# Fitting a minibinder to a biotin carrier protein

This site posed a mixed chemical problem: exposed hydrophobic side chains, many on loops, lay beside acidic groups and open backbone. A binder had to cover the greasy surface without stranding polar atoms away from water. The target was the biotin carboxyl carrier protein of acetyl-CoA carboxylase from Actinomycetes.

Target sequence: MRAPLLGTLYRSPKPGEPPFVEVGDRVEADSALCIVEVMKLMNSVTAGVAGEVSRILVPDAELVEFDQPLFVVRRLP

Starting minibinder, 86 residues: SSAEEARDRRYAEDIRDLMRDNGISPEEMREYLLGLLSPRNAARLRRVRSAEEAERLLDRLERSGGMSRRRARSALMIMSVVFALQ

Backbone model:
């Protein structure tokens, strides 16, 4: 999963809340993995495939660039 | 490369769509980008007057280590859209 725009990545919907996903979680194509905030607009980033989150590549609250890898999701059989 | 060019075109389209859908002006988008840069790089980029000048500056910053390749590409695509809409 790659960043759609230059912005700030948040792993939780709000500060102090549990993250959307952790490594090992099962997700659907429309499951939110994070938010990328661009100009105070919150853009949900979804998995795009059904699978298991195998890696999280970027820490919370970090600036991400267009097309930067964010997550690895292993497709379910 | 052709794959990089295709990615850059897609990013430029996404920027245009974001601006249109949310009523974001070229000046607002420029200010957003500049706020993400170091003060020195923001000051330099504010002075460019064309997409070609932006490309030359961003290439120089990337080569000198003053800006990462990904940041320079993102900044260039944003500035290209900004100048095209002004």

Every structure and binding outcome here came from computation, with nothing measured at the bench. At each step, a script edited the working design, meaning the best binder so far, and the result was compared with that design.

## Step 1: Helices 2 and 5

The first edits were p.Tyr32Lys, p.Leu33Val and p.Ser74His. Tyr32 had hydrogen-bonded to the target's Leu6 backbone and rested against Val38 and Met39; the other two only grazed the target. Predicted affinity was lower, and the edits were dropped. No reliable pose emerged to explain why.

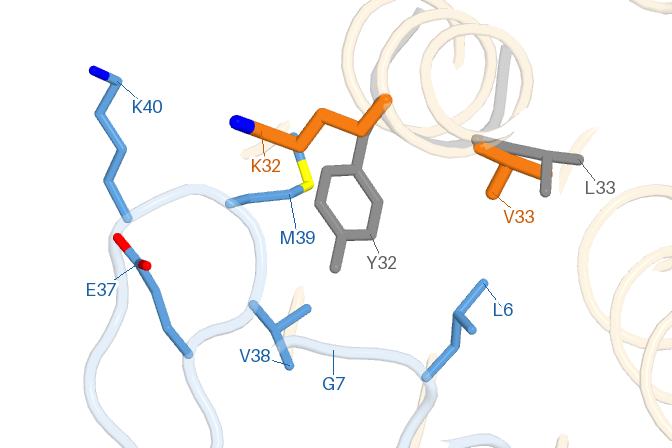
Edits p.Tyr32Lys and p.Leu33Val overlaid on the earlier pose, with old side chains gray, new ones orange, and target residues including Leu6, Val38 and Met39 blue. Here and below, any dashes link polar atoms that lie close in one sampled model; the discussion ignores those that don't recur across predictions.

## Step 2: Helix 1 and the following loop

Next came p.Tyr11Glu and p.Ile24Phe. Tyr11 had touched target Leu5 and Phe66 and bonded to the Leu6 backbone, while Ile24 met target Met39. Predicted binding improved greatly, and both edits were kept. Glu11 retained only the Phe66 contact, but Phe24 reached target Met39 and Leu41, plausibly covering more hydrophobic surface.

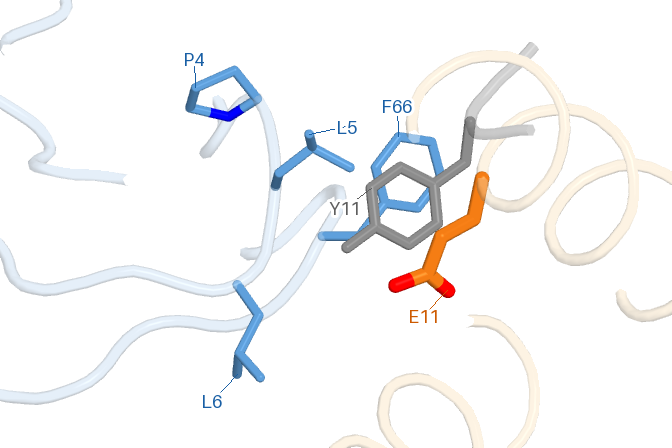
Edit p.Tyr11Glu beside target Leu5, Leu6 and Phe66.

## Step 3: Positions 11, 24 and 71

The reversions p.Glu11Tyr and p.Phe24Ile accompanied p.Arg71Asn. Glu11 had touched target Phe66, Phe24 had covered Met39 and Leu41, and Arg71 had lain against Leu63 while salt-bridging Glu65. Predicted affinity was far lower, with no dependable pose. Losing the charge pair may have contributed.

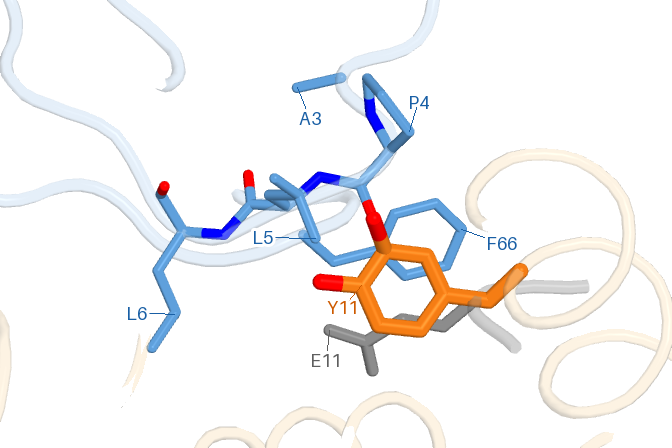
Edit p.Glu11Tyr near target Pro4, Leu5, Leu6 and Phe66.

## Step 4: Two acids on helix 1

Here p.Glu11Tyr came with p.Asp21Asn. Glu11 had contacted target Phe66, whereas Asp21 had no stable partner. Predicted binding was sharply reduced. The complex could not be placed confidently, suggesting that binder Phe24, still present, was not sufficient to hold it.

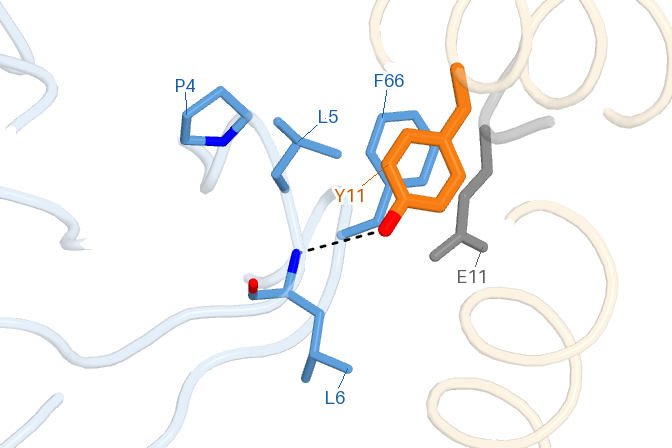
Edit p.Glu11Tyr with target Leu5, Leu6 and Phe66.

## Step 5: A ring at position 18

The edit p.Leu18Phe enlarged a side chain resting on target Leu5. Predicted binding was essentially unchanged, so leucine stayed. The ring also reached target Val38, Met39 and Leu41, but wider contact brought no evident benefit.

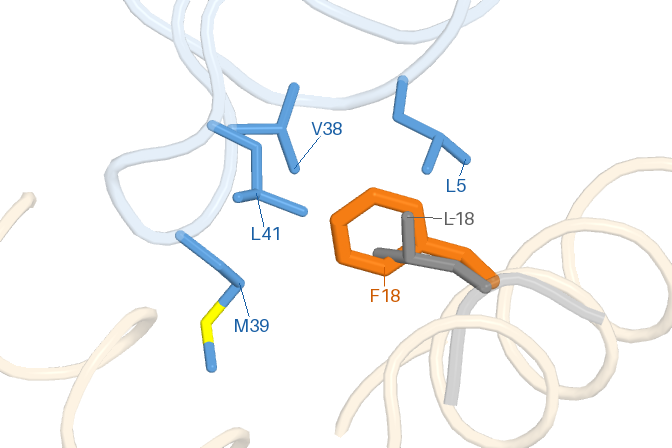
Edit p.Leu18Phe among target Leu5, Val38, Met39 and Leu41.

## Step 6: Two charge reversals

Together, p.Glu11Lys and p.Arg71Glu altered the binder's contacts with target Phe66 and with Leu63 and Glu65, respectively. The pair had much lower predicted affinity. No trustworthy pose resulted, though repulsion between binder Glu71 and target Glu65 was a reasonable suspect.

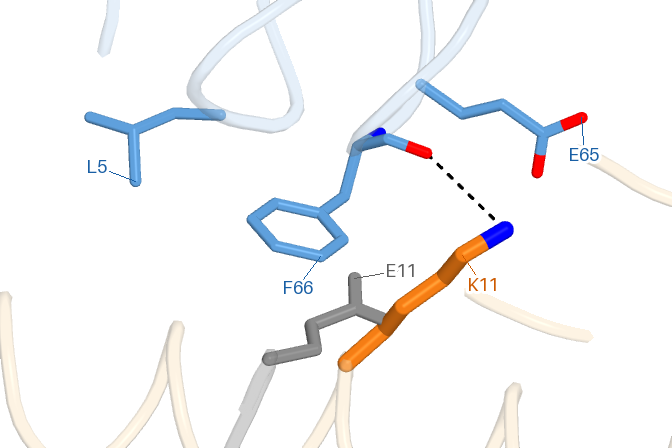
Edit p.Glu11Lys near target Leu5, Glu65 and Phe66.

## Step 7: A shorter side chain at position 36

With p.Leu36Val, a residue touching target Leu6 and Leu63 became smaller. Predicted affinity was higher, and valine entered the working design. It touched only Leu63, while binder Arg71 gained a hydrogen bond to that residue's backbone. Less bulk may have let the neighboring arginine settle closer.

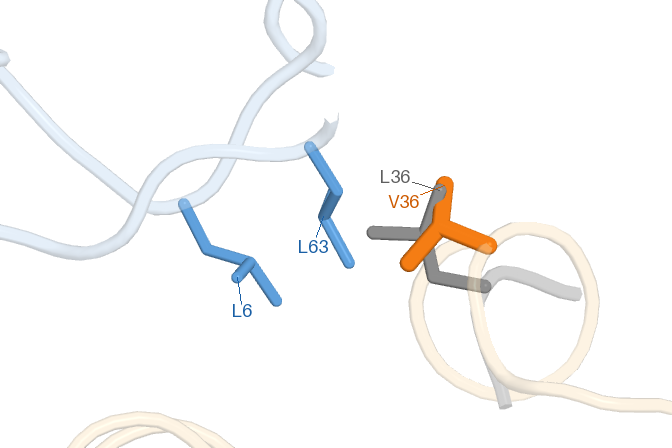
Edit p.Leu36Val beside target Leu6 and Leu63.

## Step 8: Helices 1 and 3

This step combined p.Asp14Arg and p.Arg47Ala. Asp14 had skimmed target Pro4, Leu5 and Phe66; Arg47 had no lasting target contact. Predicted binding was greatly reduced. Without a credible pose, the cause remained unclear.

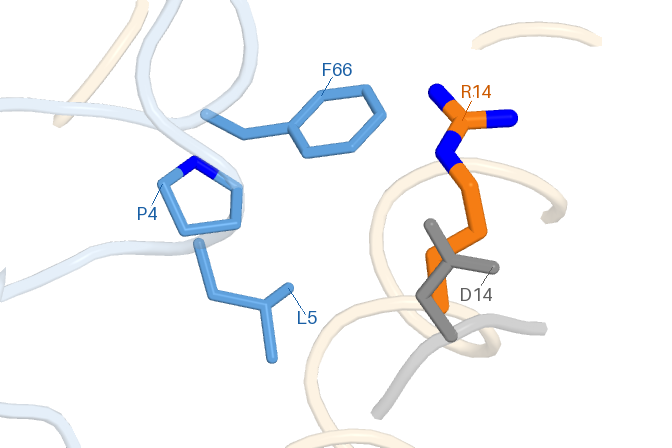
Edit p.Asp14Arg overlaid on the earlier pose, near target Pro4, Leu5 and Phe66.

## Step 9: Positions 14, 18 and 41

The edits were p.Asp14Arg, p.Leu18Phe and p.Asn41Asp. Asp14 had brushed target Pro4, Leu5 and Phe66, Leu18 had touched Leu5, and Asn41 had no regular partner. Predicted binding improved, and all three were carried forward.

Arg14 hydrogen-bonded to the target's Pro4 backbone and lay against Leu5 and Phe66. Phe18 spanned target Leu5, Val38, Met39 and Leu41, while Asp41 remained unengaged. Arginine's long stem and polar tip plausibly suited this mixed surface, although step 8 showed that it guaranteed nothing.

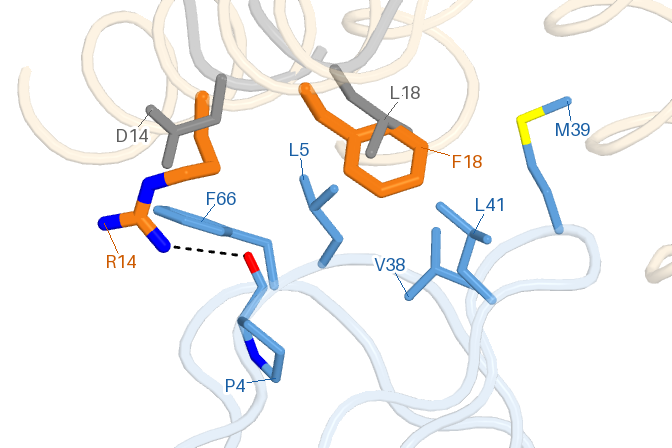
Edits p.Leu18Phe and p.Asp14Arg with target Pro4, Leu5, Val38, Met39, Leu41 and Phe66.

## Step 10: Three helices at once

The set p.Arg14Ala, p.Val36Ser and p.Arg71Glu replaced binder partners of target Pro4, Leu63 and Glu65, respectively. Predicted affinity came out far lower. Ala14 kept only its contact with target Phe66, Ser36 still met Leu63, and Glu71 faced the like-charged Glu65. Lost backbone bonds and repulsion probably combined.

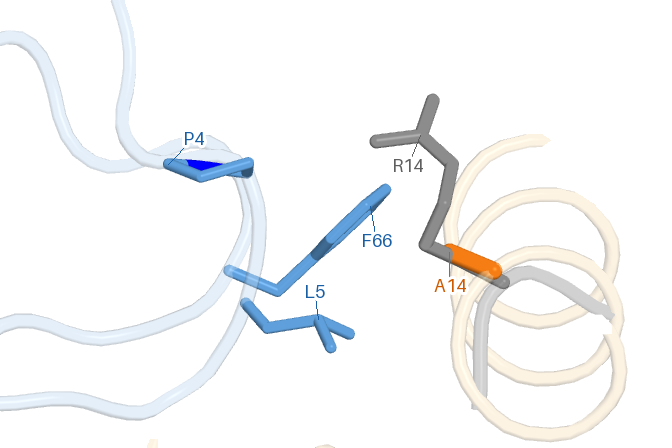
Edit p.Arg14Ala beside target Pro4, Leu5 and Phe66.

## Step 11: Leucine in the loop

Alone, p.Phe24Leu replaced the ring covering target Met39 and Leu41. Predicted binding was reduced. Leu24 reached only Met39, and binder Phe18 lost its own contact there, suggesting that the two rings worked together.

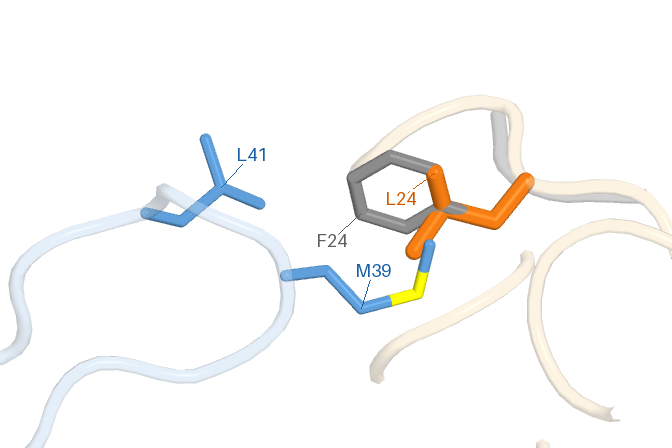
Edit p.Phe24Leu beside target Met39 and Leu41.

## Step 12: Two arginines

Next, p.Arg47Ser joined p.Arg71Glu. Of the old residues, only Arg71 had consistently engaged the target, at Leu63 and Glu65. The result was lower predicted affinity. Glu71 traded those interactions for a like charge near Glu65, the likely cause, though the edits were not separated.

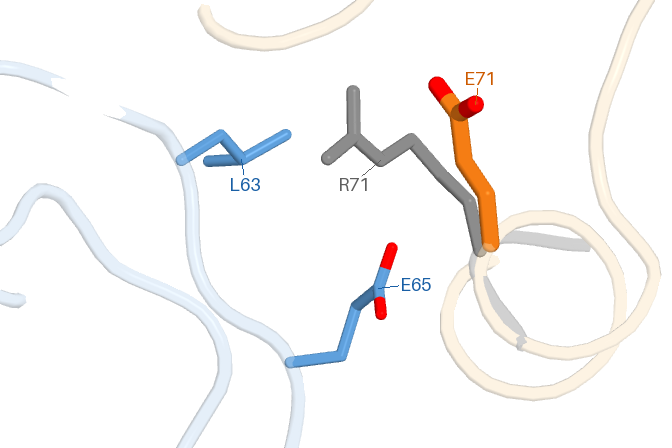
Edit p.Arg71Glu with target Leu63 and Glu65.

## Step 13: Hydrophobic neighbors on helix 1

The edits p.Arg10Leu and p.Glu11Phe changed two residues touching target Phe66; Arg10 had also salt-bridged Asp67. Predicted binding was strongly reduced. Both replacements still met Phe66, and Phe11 added target Leu5. However, the bridge vanished, as did hydrogen bonds from binder Arg14 and Arg71 to the target backbone, perhaps outweighing the gains.

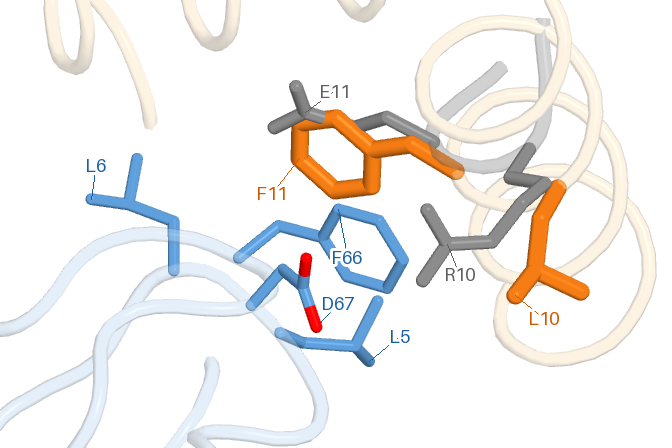
Edits p.Arg10Leu and p.Glu11Phe near target Leu5, Phe66 and Asp67.

## Step 14: Position 11 alone

This time p.Glu11Tyr came by itself, replacing the acid beside target Phe66. Predicted affinity was much lower. Tyr11 touched target Leu5 as well as Phe66, and new hydrogen bonds appeared elsewhere, but binder Arg71 lost its bond to Leu63 and binder Ile78 left Leu6. The ring may have shifted how the binder sat.

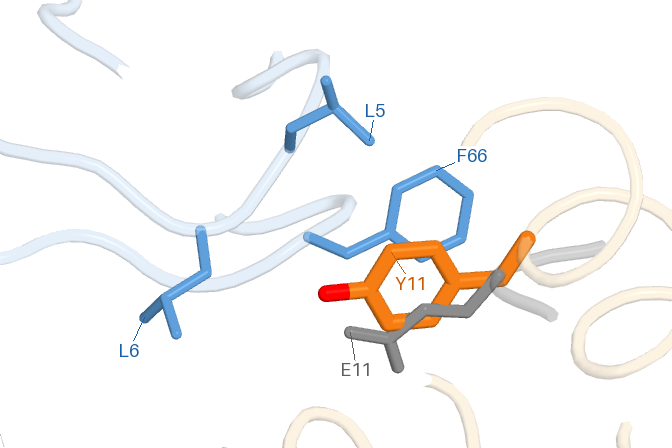
Edit p.Glu11Tyr among target Leu5, Leu6 and Phe66.

## Step 15: Arginine at position 32

In p.Tyr32Arg, the outgoing tyrosine had bonded to the target's Leu6 backbone and covered Val38 and Met39. A large reduction in predicted binding followed. Arg32 engaged only Met39, including its backbone, and contacts from binder Phe24, Val36 and Arg71 were lost. A flexible cation seemed a poor substitute on this greasy patch.

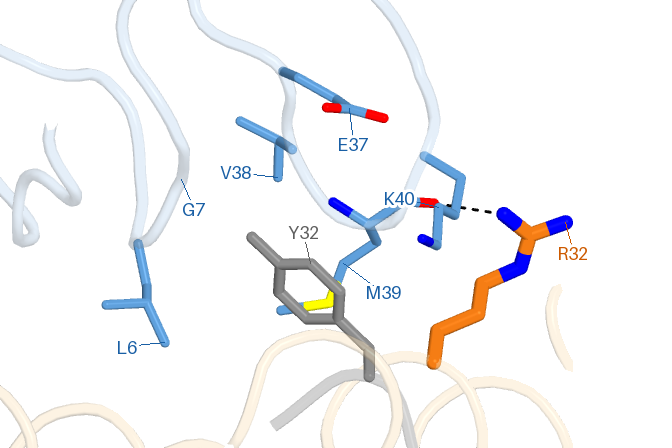
Edit p.Tyr32Arg near target Leu6, Val38 and Met39.

## Step 16: Alanine at position 33

The edit p.Leu33Ala trimmed a residue that scarcely reached target Leu6. Predicted affinity was far lower. Ala33 made no stable target contact, binder Arg14 and Arg71 lost their backbone bonds, and Arg71's salt bridge broke. Leucine may have supported the binder's shape from behind the interface.

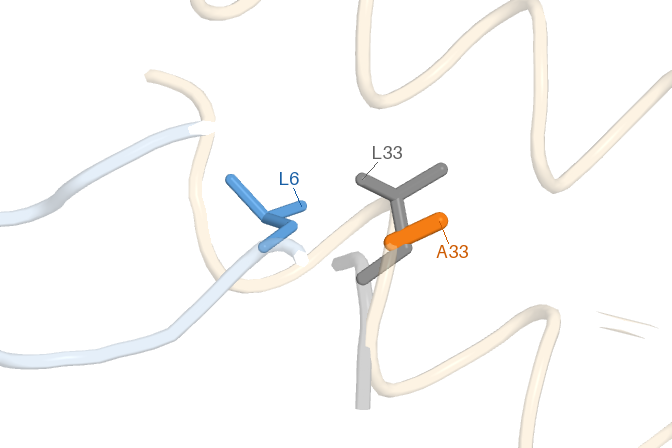
Edit p.Leu33Ala beside target Leu6.

## Step 17: Positions 7, 32 and 71

Here p.Arg7Leu, p.Tyr32Ser and p.Arg71Glu arrived together. On the target, Arg7 had touched Phe66, Tyr32 had engaged Leu6, Val38 and Met39, and Arg71 had held Leu63 and Glu65. Predicted binding was heavily reduced. No convincing pose remained to help apportion the loss.

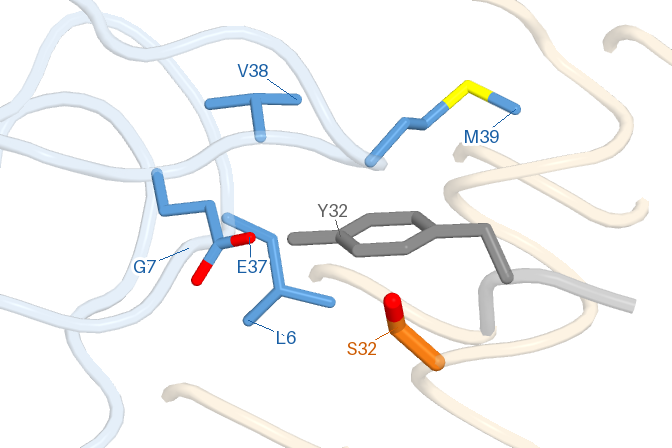
Edit p.Tyr32Ser overlaid on the earlier pose, near target Leu6, Val38 and Met39.

## Step 18: Threonine at position 32

With p.Tyr32Thr, a smaller hydroxyl-bearing residue replaced the partner of target Leu6, Val38 and Met39. This gave much lower predicted affinity. Thr32 retained only Met39, apparently too short to reach Val38 or the Leu6 backbone.

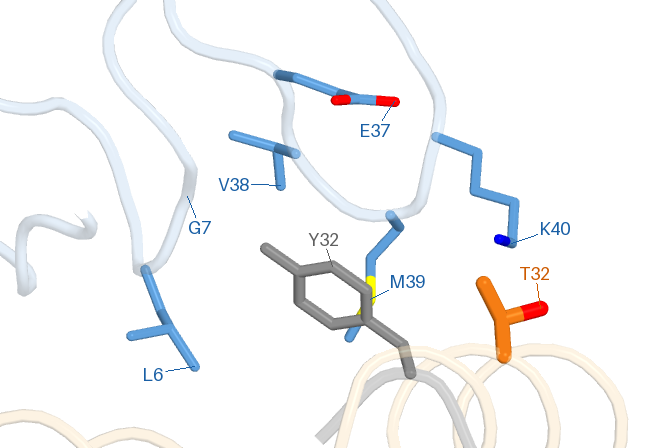
Edit p.Tyr32Thr with target Leu6, Val38 and Met39.

## Step 19: Leucine at position 29

The edit p.Met29Leu exchanged a side chain lying against target Met39. Predicted binding was about the same, and methionine stayed. Leu29 preserved the contact, suggesting that either hydrophobic residue could serve.

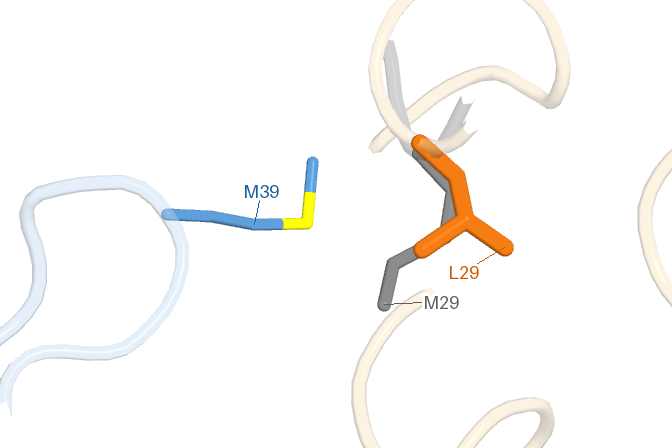
Edit p.Met29Leu beside target Met39.

## What the predictions favored

The best design was the one from step 9, carrying p.Tyr11Glu, p.Asp14Arg, p.Leu18Phe, p.Ile24Phe, p.Leu36Val and p.Asn41Asp. Its predicted affinity was far higher than the starting binder's, with moderate confidence in the modelled interface.

Final sequence: SSAEEARDRREAERIRDFMRDNGFSPEEMREYLLGVLSPRDAARLRRVRSAEEAERLLDRLERSGGMSRRRARSALMIMSVVFALQ

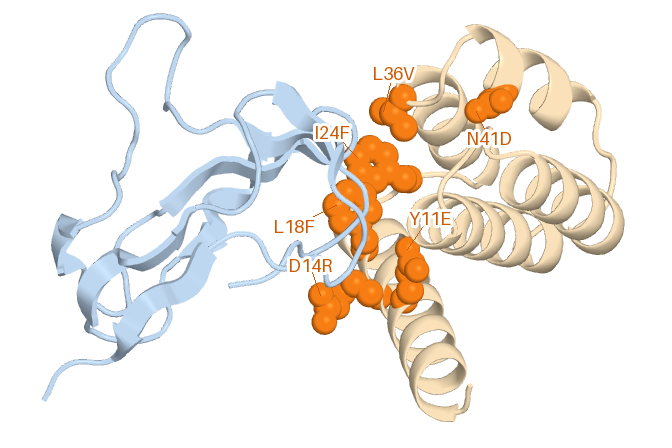
The final complex, with the target pale blue, the binder pale orange and side chains changed from the start as orange spheres.

The predictions favored hydrophobic cover anchored by polar contacts. On the binder, Tyr32 supplied both, covering target Val38 and Met39 while bonding to the Leu6 backbone. Phenylalanine at binder position 24 spanned target Met39 and Leu41, and compact valine at 36 suited target Leu63. Binder Arg71 and Arg10 paired with target Glu65 and Asp67, while binder Arg14 reached the Pro4 backbone, although none of these arginines was tested alone. Binder position 11 favored glutamate, position 18 accepted leucine or phenylalanine, and 29 accepted methionine or leucine.

The predictions argued against an aromatic ring at binder position 11, an acid at 71, replacing Tyr32 or shrinking Leu33. Extra hydrophobic contact alone did not ensure higher predicted affinity, especially when existing backbone bonds and salt bridges were lost along the way.